# Nanobody design against a Rhodococcus tRNA (guanine-N1)-methyltransferase

The target is a Rhodococcus protein annotated as a tRNA (guanine-N1)-methyltransferase, and the sequence used here may be a single domain of it. The binding site spans several strands, their neighbouring loops and part of a helix. All structures and outcomes described here come from computation, and none has been measured.

Target sequence: MDIPPLHEDLPTVRAWVQESTVWTARRGGRLVGAVRGTADGTAWQIGRLMVAPDLAGNGLGRRLLQHVEQNAPEHTTSFELFTGSKSVRNIRLYTRAGYSQLPPDPSHIPGVVYLSKPNAINSD

Starting nanobody (VHH): QLQLVESGGGLVQAGGSMRLSCAASGTVKYLDVGWHRQAPGKQRELVAKISFRYTDYDDSVKGRFTISRDNTKNTVYLQMNSLKVEDTAVYYCAATLNLEDDLEYWGQGTQVTVSS

Predicted structure:
């Protein structure tokens, strides 16, 4: 599976190019997966992880997550994300990838789980 | 659930200005937040959207309306300048968590009336 080059998904990312990066996965021209990374200080906010339903469970989500983490800015100290509390598949994916749920916070939206993983390269 | 409360609407003369506020009960920093409006007898339409630092506007309001966000107050604003009678509508704030299951939240709306 090939991950498209940075900044080639123009319809959804033109205004975000300076602040974020979107990676897409295609099979025979069909968009089958996507993920976004956005720099916010030393945190790398990962979002919009999507996998085509017919490819669920075949490892594409894990590969997209690994790719976006590997392409984080050099000074990144943590990877951060959130997902719906009923999104069991996504929570399992993130937990297996080393993410931990953040402590409750008054600003957290009910029904949403917030997770974080230290960047082992820069966690000191 | 995330609560969104709009305020700042009211009556204004054409050519005037008005600022709408959308106060959220939780963080809005990474949400896609939009202002929508619905005039009597018309379909609801997206007027302005903010996603992190990206903003976009309907052609009918470009140059006159500005959307902005204050993360410390969890509030999104719509500054409306050079108001026209055709801007009269109920204005709604809506937020989407851009997750695989797309959680969406709406406010109850605030009336804006522009008189000539």
């Amino acid at each position: 599976m090939d991950i498209p080059p940075l900044h080639e998904d123009l319809p959804t990312v033109r205004a975000w190019v300076q602040e974020s990066t979107v990676w897409t996965a295609r099979r025979g021209g069909r968009l089958v997966g996507a993920v976004r990374g956005t720099a916010d200080g030393t945190a790398w906010q990962i979002g919009r992880l999507m996998v085509a339903p017919d490819l669920a469970g075949n490892g594409l989500g894990r590969r997209l997550l690994q790719h976006v983490e590997q392409n984080a800015p050099e000074h990144t100290t943590s990877f951060e994300l959130f997902t719906g509390s009923k999104s069991v598949r996504n929570i399992r994916l993130y937990t297996r990838a080393g993410y931990s749920q953040l402590p409750p916070d008054p600003s957290h939206i009910p029904g949403v789980v917030y997770l974080s993983k230290p960047n082992a390269i820069n966690s000191d | 659930q995330l609560q969104l409360v709009e305020s700042g609407g009211g009556l204004v003369q054409a050519g005037g200005s008005m600022r709408l506020s959308c106060a959220a009960s939780g963080t809005v920093k990474y949400l896609d937040v939009g202002w929508h409006r619905q005039a009597p007898g018309k379909q609801r339409e997206l007027v302005a959207k903010i996603s992190f630092r990206y903003t976009d506007y309907d052609d009918s309001v470009k140059g006159r309306f500005t959307i902005s966000r204050d993360n410390t107050k969890n509030t999104v604003y719509l500054q409306m300048n050079s108001l026209k009678v055709e801007d009269t509508a109920v204005y709604y704030c809506a937020a989407t968590l851009n997750l695989e299951d797309d959680l969406e939240y709406w406010g109850q709306g605030t009336q804006v009336t522009v008189s000539s």

Residues are numbered sequentially along each chain, with no antibody numbering scheme. In the starting model, the binder's CDR1 reaches target Asp40, Phe82 and Ser107, while CDR2 meets target Glu19 and Thr38. CDR3 lies along target Arg48, Phe82 and Thr83 and hydrogen-bonds to target Ser87 and Asn90. Each variant is built on the running best and compared with it, beginning with this design.

## The CDR loops around target Arg48

Variant 1 combines D32V in CDR1, S51H in CDR2 and N98L in CDR3, and it outperforms the starting design in silico. Binder Asp32 gives up a salt bridge with target Arg48, and the new valine only grazes target Trp16. Binder Leu98 rests against target Arg48 as the asparagine does, though without its hydrogen bond, and binder His51 has no steady partner in this model.

The pose shifts, drawing binder Lys29 and Tyr30 off target Asp40 and adding contacts with target His108, Val112 and Tyr114. New packing may outweigh the lost polar bonds, but no single substitution can take the credit. All three are carried forward.

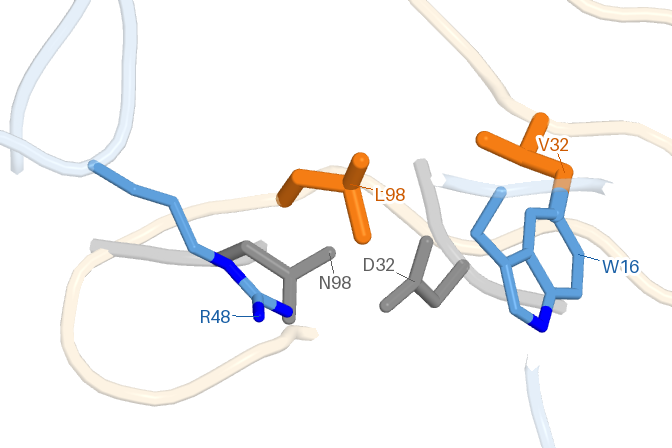
N98L and D32V beside target Trp16 and Arg48, with old side chains in gray, new ones in orange and target residues in blue. Here and below, any dashes link polar atoms that lie close in one sampled model; only those that persist from model to model count as bonds in the text.

Variant 2, with L98I and L103Y in CDR3, is predicted to bind far worse than the running best. Beforehand, binder Leu98 lies against target Arg48 and binder Leu103 just reaches target Val112. The variant cannot be placed reliably on the target, so there are no new contacts to interpret. Either the branching of isoleucine near the backbone or the bulk of tyrosine could disturb the loop, and neither is kept.

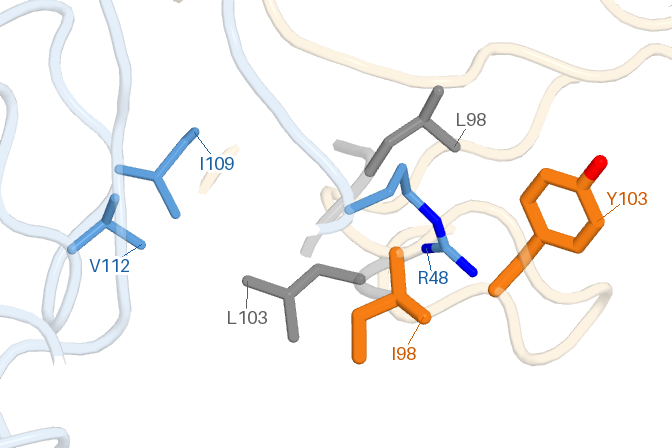
L98I and L103Y with target Arg48, Ile109 and Val112.

Variant 3 makes the single CDR3 substitution D102P and is predicted to bind better. The aspartate's salt bridge with target Arg48 gives way to a glancing contact from proline, and binder Leu97 leaves target Ile109. These contacts do not explain the gain. Proline restricts the backbone, so it may hold CDR3 in a shape that suits the site. Pro102 joins the running best.

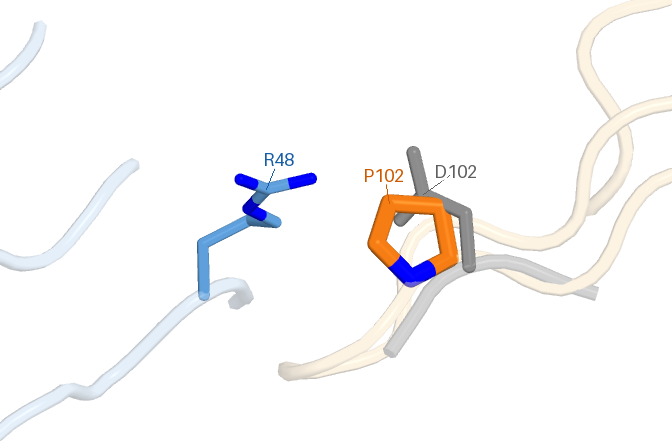
D102P next to target Arg48.

## CDR1 and CDR2 around target Asp40

In variant 4, K29R in CDR1 leaves predicted binding about the same. The lysine only skims target Asp40 and Glu80, whereas arginine forms salt bridges with both. The cost of taking charged groups out of water may cancel what the new pairs provide. The running best retains Lys29.

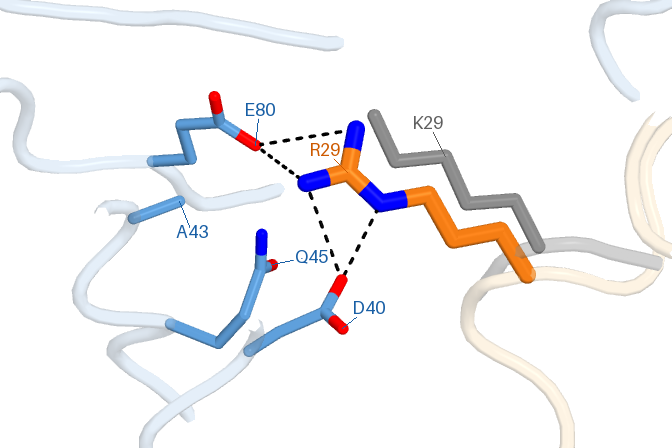
K29R with target Asp40, Gln45 and Glu80.

Variant 5 pairs F52Y in CDR2 with T96I in CDR3 and outperforms the running best in silico. Binder Tyr52 keeps the phenylalanine's contacts with target Asp40 and Gln45, extends to target Thr38 and adds a hydrogen bond to Gln45, which binder Tyr30 no longer leans on. Neither threonine nor isoleucine at binder position 96 has a steady partner at this stage. The tyrosine offers the more visible explanation, but the two effects are not separated. Both substitutions are kept.

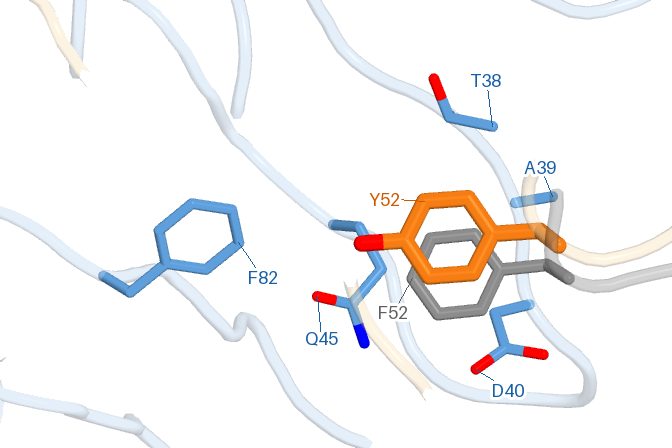
F52Y among target Thr38, Asp40 and Gln45.

Variant 6 reverses a CDR2 charge with R53E and is predicted to bind better. Binder Arg53 has only a marginal contact with target Ala39, while the glutamate hydrogen-bonds to the backbone of target Gly41. Binder Pro102 also settles against target Arg48. A carboxylate is a good partner for a backbone NH, which may be why it suits this loop despite the acidic target Asp40 next door. Glu53 is carried forward.

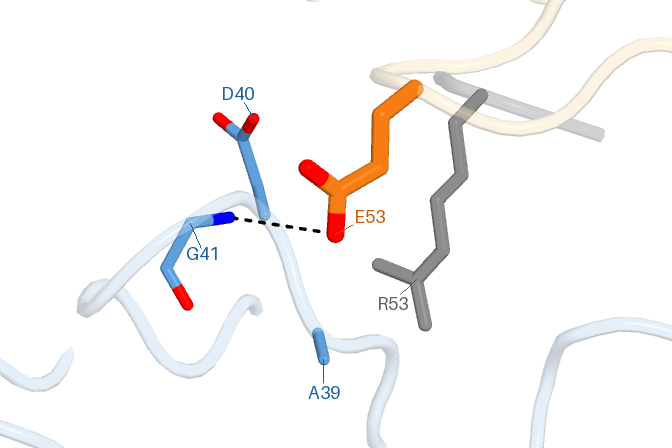
R53E alongside target Ala39, Asp40 and Gly41.

## Contacts with target Trp16, Arg48 and Thr83

With L98H in CDR3, variant 7 underperforms in silico by a wide margin. Histidine lies against target Arg48 just as leucine does, but binder Leu99 and Glu100 both lose their backbone hydrogen bonds to that arginine. Binder Glu100 also leaves target Met50 and picks up a bond to the backbone of target Gly84. The polar ring seems to unsettle the adjoining stretch of CDR3, and Leu98 stays.

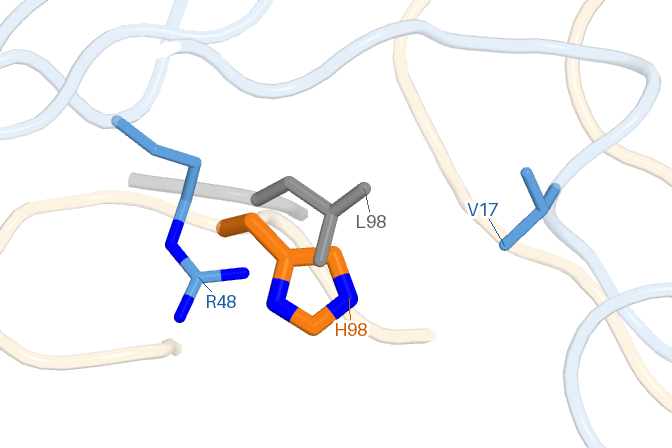
L98H near target Val17 and Arg48.

Variant 8 restores two starting residues through H51S and I96T, and it is predicted to bind much worse. In the running best, binder His51 now touches and hydrogen-bonds to target Glu19, and binder Ile96 sits against target Trp16. Serine and threonine hold neither contact, the pose shifts, and binder Tyr52 loses its bond to target Gln45. At least one of His51 and Ile96 therefore appears to matter, although neither has a steady contact when first introduced. Both remain.

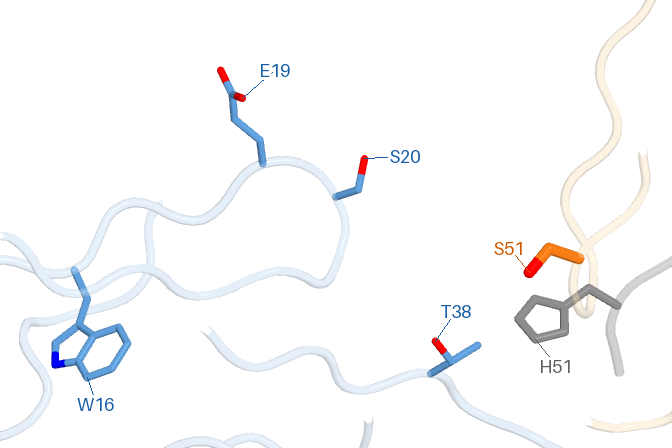
H51S with target Trp16, Glu19, Ser20 and Thr38.

Variant 9 carries T27W in CDR1 and L99E in CDR3 and strongly underperforms in silico. Binder Trp27 still meets target His108 but lacks the threonine's contact and backbone hydrogen bond with target Ser107. Binder Glu99 keeps the leucine's backbone bond to target Arg48 and its contact with target Phe82, while losing target Thr83 and Val112. A charge on this largely nonpolar patch is a plausible cost, though the tryptophan may contribute. Extra contacts around target Trp16 do not compensate, and the variant is dropped.

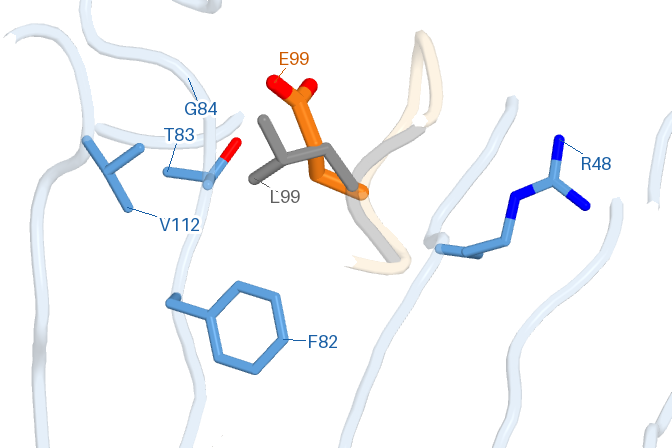
L99E among target Arg48, Phe82, Thr83 and Val112.

Variant 10 changes all three CDRs with V32W, E53T and E100Y, and its predicted binding is far worse. Binder Trp32 extends the valine's contact with target Trp16 to target Val17 and Gln18, but binder Thr53 loses the hydrogen bond to target Gly41. Binder Tyr100 keeps the backbone bond to target Arg48 and the contact with target Met50, yet lacks the glutamate's hydrogen bonds to target Thr83 and Asn90. The added bulk apparently cannot replace these polar interactions, though the blame cannot be divided. None of the three is kept.

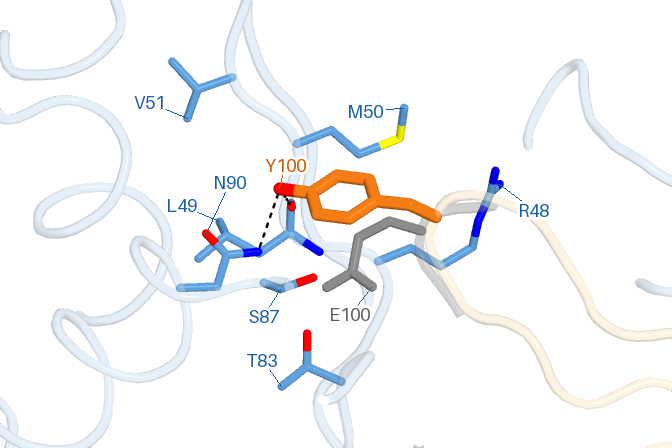
E100Y with target Arg48, Met50, Thr83 and Asn90.

## Aromatic and polar contacts of CDR1 and CDR2

Variant 11 introduces Y30W in CDR1 and performs on a par with the running best in silico. Tryptophan covers target Phe82 and Tyr114 as tyrosine does, and it also reaches target Leu102 and His108. Binder Lys29 regains its salt bridge with target Asp40, but binder His51 parts from target Glu19 and binder Pro102 from target Arg48. The gains and losses may balance, and Tyr30 is retained.

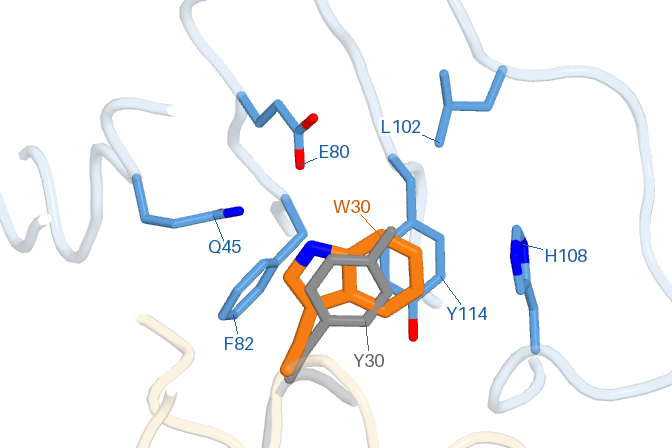
Y30W among target Phe82, Leu102, His108 and Tyr114.

Y54T in CDR2, variant 12, makes little difference to predicted binding. The tyrosine lies across target Glu19 and Thr38, whereas threonine merely brushes target Gln18. Binder His51 loses target Glu19 and binder Glu100 loses target Met50, while binder Leu46 and Ala94 gain contact with target Trp16. The ring at position 54 thus seems dispensable, perhaps because other contacts compensate. The running best is unchanged.

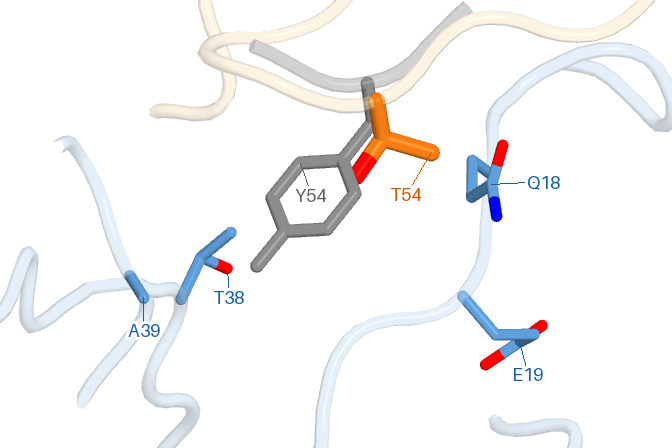
Y54T near target Gln18, Glu19 and Thr38.

Variant 13, E53F in CDR2, is predicted to bind worse. Phenylalanine rests on target Asp40, but its side chain cannot make the glutamate's hydrogen bond to the backbone of target Gly41. Some packing against target Glu19, Arg48 and Met50 is lost too. Arginine and threonine also miss the Gly41 bond, which supports the inference that it is what favors glutamate here. Glu53 stays.

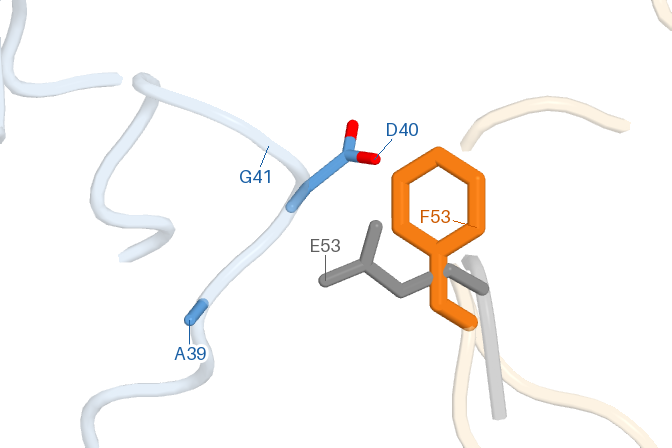
E53F alongside target Ala39, Asp40 and Gly41.

## CDR3 at target Arg48 and CDR1 over the strands

Variant 14 places P102Y in CDR3 and falls far behind the running best in silico. Proline sits against target Arg48, while tyrosine contacts target Leu10 instead. The links from binder His51 to target Glu19 and from binder Glu100 to target Met50 disappear, but variant 12 tolerates those same losses. The likelier cause is the removal of proline's backbone constraint, which would also fit its advantage over aspartate. Pro102 is retained.

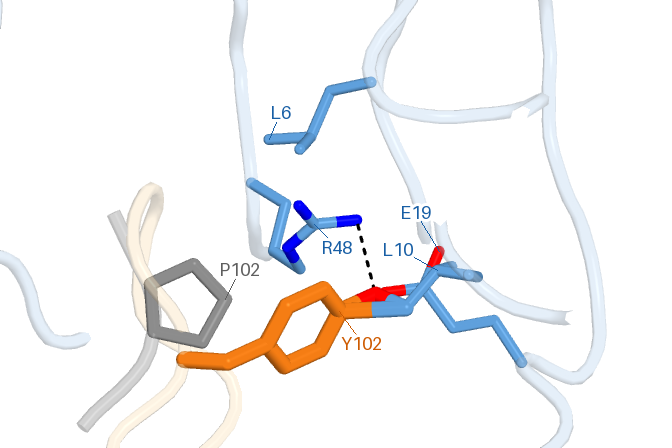
P102Y with target Leu10, Glu19 and Arg48.

Variant 15 combines Y30Q and L31I in CDR1 with D56L in CDR2 and is predicted to bind much worse. Binder Gln30 still meets target Phe82 and Tyr114, position 31 remains at the edge of target Ile109, and position 56 loses only a faint contact with target Gln18. These local changes explain little. Glutamine may be a poor replacement for a ring against two aromatic residues, and farther away binder Glu100 loses its backbone bond to target Arg48. All three substitutions are discarded.

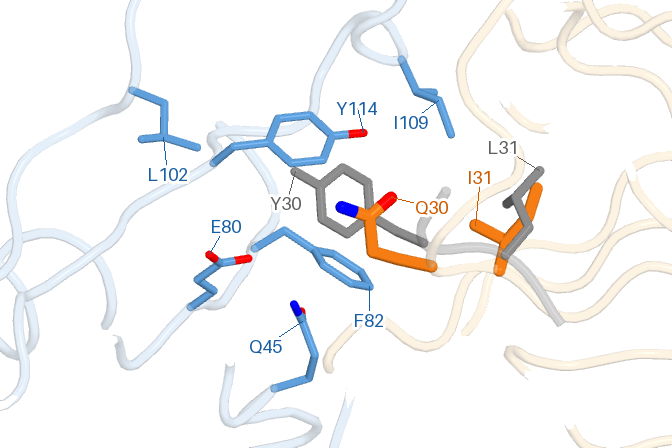
Y30Q and L31I near target Phe82, Ile109 and Tyr114.

Variant 16, with K29R, Y52F and D56N, roughly matches the running best in silico. Binder Arg29 again bridges to target Asp40 and Glu80. Binder Phe52 keeps the tyrosine's contacts with target Thr38, Asp40 and Gln45 but not its hydrogen bond, and binder Asn56 loses the aspartate's light touch on target Gln18. Either the tyrosine hydroxyl contributes little or the other substitutions offset its loss. None is adopted.

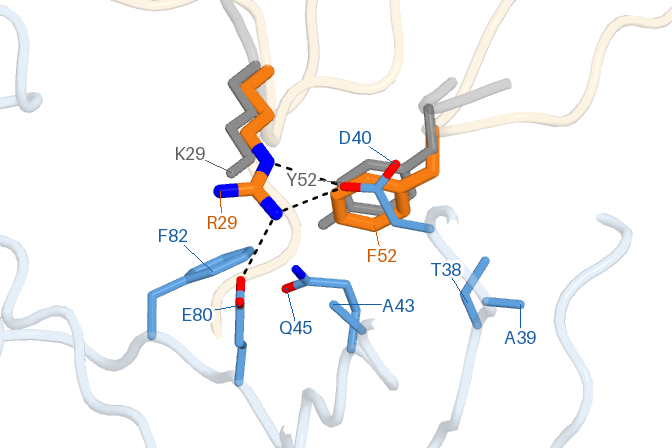
Y52F and K29R with target Thr38, Asp40, Gln45 and Glu80.

## The target's Trp16 loop and the CDR3 contact surface

Variant 17 makes only V32T in CDR1 and underperforms heavily in silico. Threonine keeps the valine's contact with target Trp16 and adds target Val17, and the losses elsewhere match those tolerated in variant 12. The two side chains are almost the same size, so polarity is the probable cause: a hydroxyl replaces a methyl group beside nonpolar target residues, with no evident hydrogen bond in return. Val32 stays.

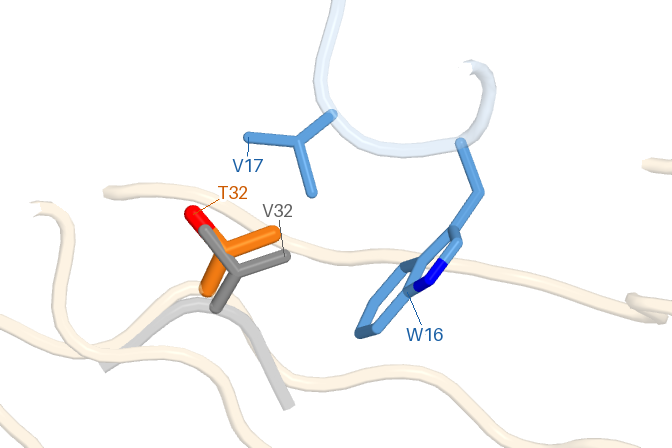
V32T beside target Trp16 and Val17.

Variant 18 joins K49W and Y54N in CDR2 to L99D in CDR3, and it is predicted to bind far worse. No dependable model of the complex emerges, so only the old contacts offer clues. Binder Lys49 lies against target Trp16, hydrogen-bonds to its backbone and forms a salt bridge with target Glu19. Binder Tyr54 covers target Glu19 and Thr38, and binder Leu99 covers target Phe82, Thr83 and Val112. Since position 54 tolerates threonine, suspicion falls mainly on the lost lysine and the acid at position 99. The variant is set aside.

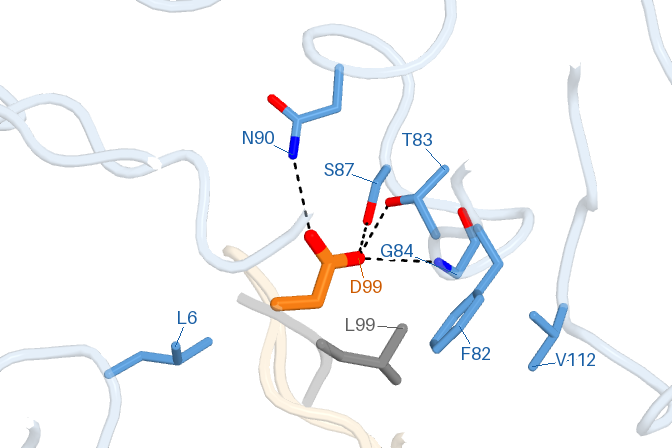
L99D among target Phe82, Thr83 and Val112.

Variant 19 carries H51V and Y52W in CDR2 with E100I in CDR3 and greatly underperforms in silico. It too has no reliable placement on the target. The substitutions remove side chains that hydrogen-bond to target Glu19 (binder His51), target Gln45 (binder Tyr52) and target Thr83 and Asn90 (binder Glu100). Losing these together may be too costly, or the tryptophan may not fit. The running best stands.

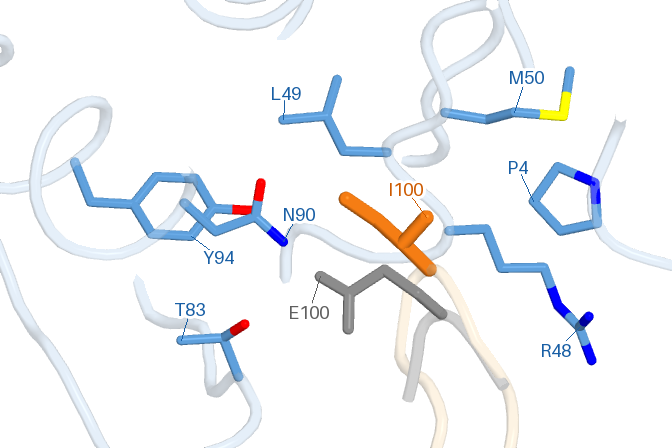
E100I with target Arg48, Met50, Thr83 and Asn90.

## The whole interface

The best design overall is variant 6, which carries D32V, S51H, F52Y, R53E, T96I, N98L and D102P. It is predicted to bind far better than the starting nanobody, and its interface is modelled with moderate confidence.

Final sequence: QLQLVESGGGLVQAGGSMRLSCAASGTVKYLVVGWHRQAPGKQRELVAKIHYEYTDYDDSVKGRFTISRDNTKNTVYLQMNSLKVEDTAVYYCAAILLLEDPLEYWGQGTQVTVSS

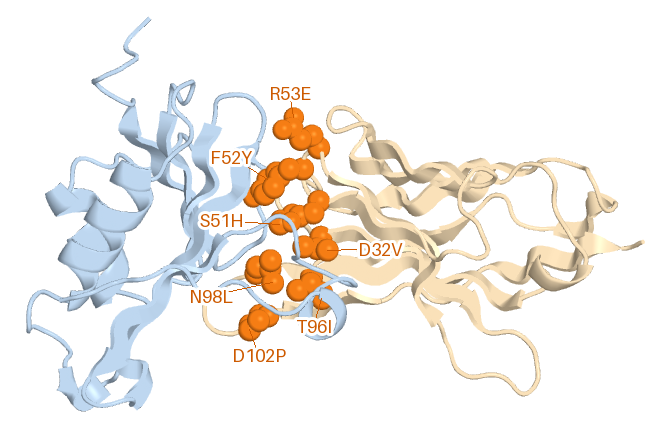
The final complex, with the target in pale blue, the binder in pale orange and the side chains that differ from the start as orange spheres.

## What the target wants from a binder

The predictions favor a CDR3 that lies closely around target Arg48, with leucine at binder position 98, proline at 102 and backbone hydrogen bonds from 99 and 100. Binder Leu97 and Leu99 cover target Phe82 and Val112, while binder Glu100 bonds to target Thr83 and Asn90. The case for Leu99 and Glu100 is less direct, because they are only ever replaced alongside other residues.

At target Trp16, the models favor aliphatic side chains, most clearly binder Val32 and probably Ile96. Binder Lys49 and His51 supply polar partners for target Glu19, although the histidine's bond can be lost without a net penalty. Along the strands, aromatic residues suit binder positions 30 and 52, and glutamate at 53 reaches the backbone of target Gly41. Binder Thr27 holds the loop at target Ser107, and binder positions 29 and 54 allow some variation.

The predictions argue against threonine at binder position 32, phenylalanine at 53, histidine at 98 and tyrosine at 102, and less directly against acids at 99 or hydrophobic replacements at 100. Extra salt bridges and larger rings bring no predicted gain by themselves. The favored binder has closely fitting nonpolar side chains, a constrained CDR3 and a few well-placed hydrogen bonds.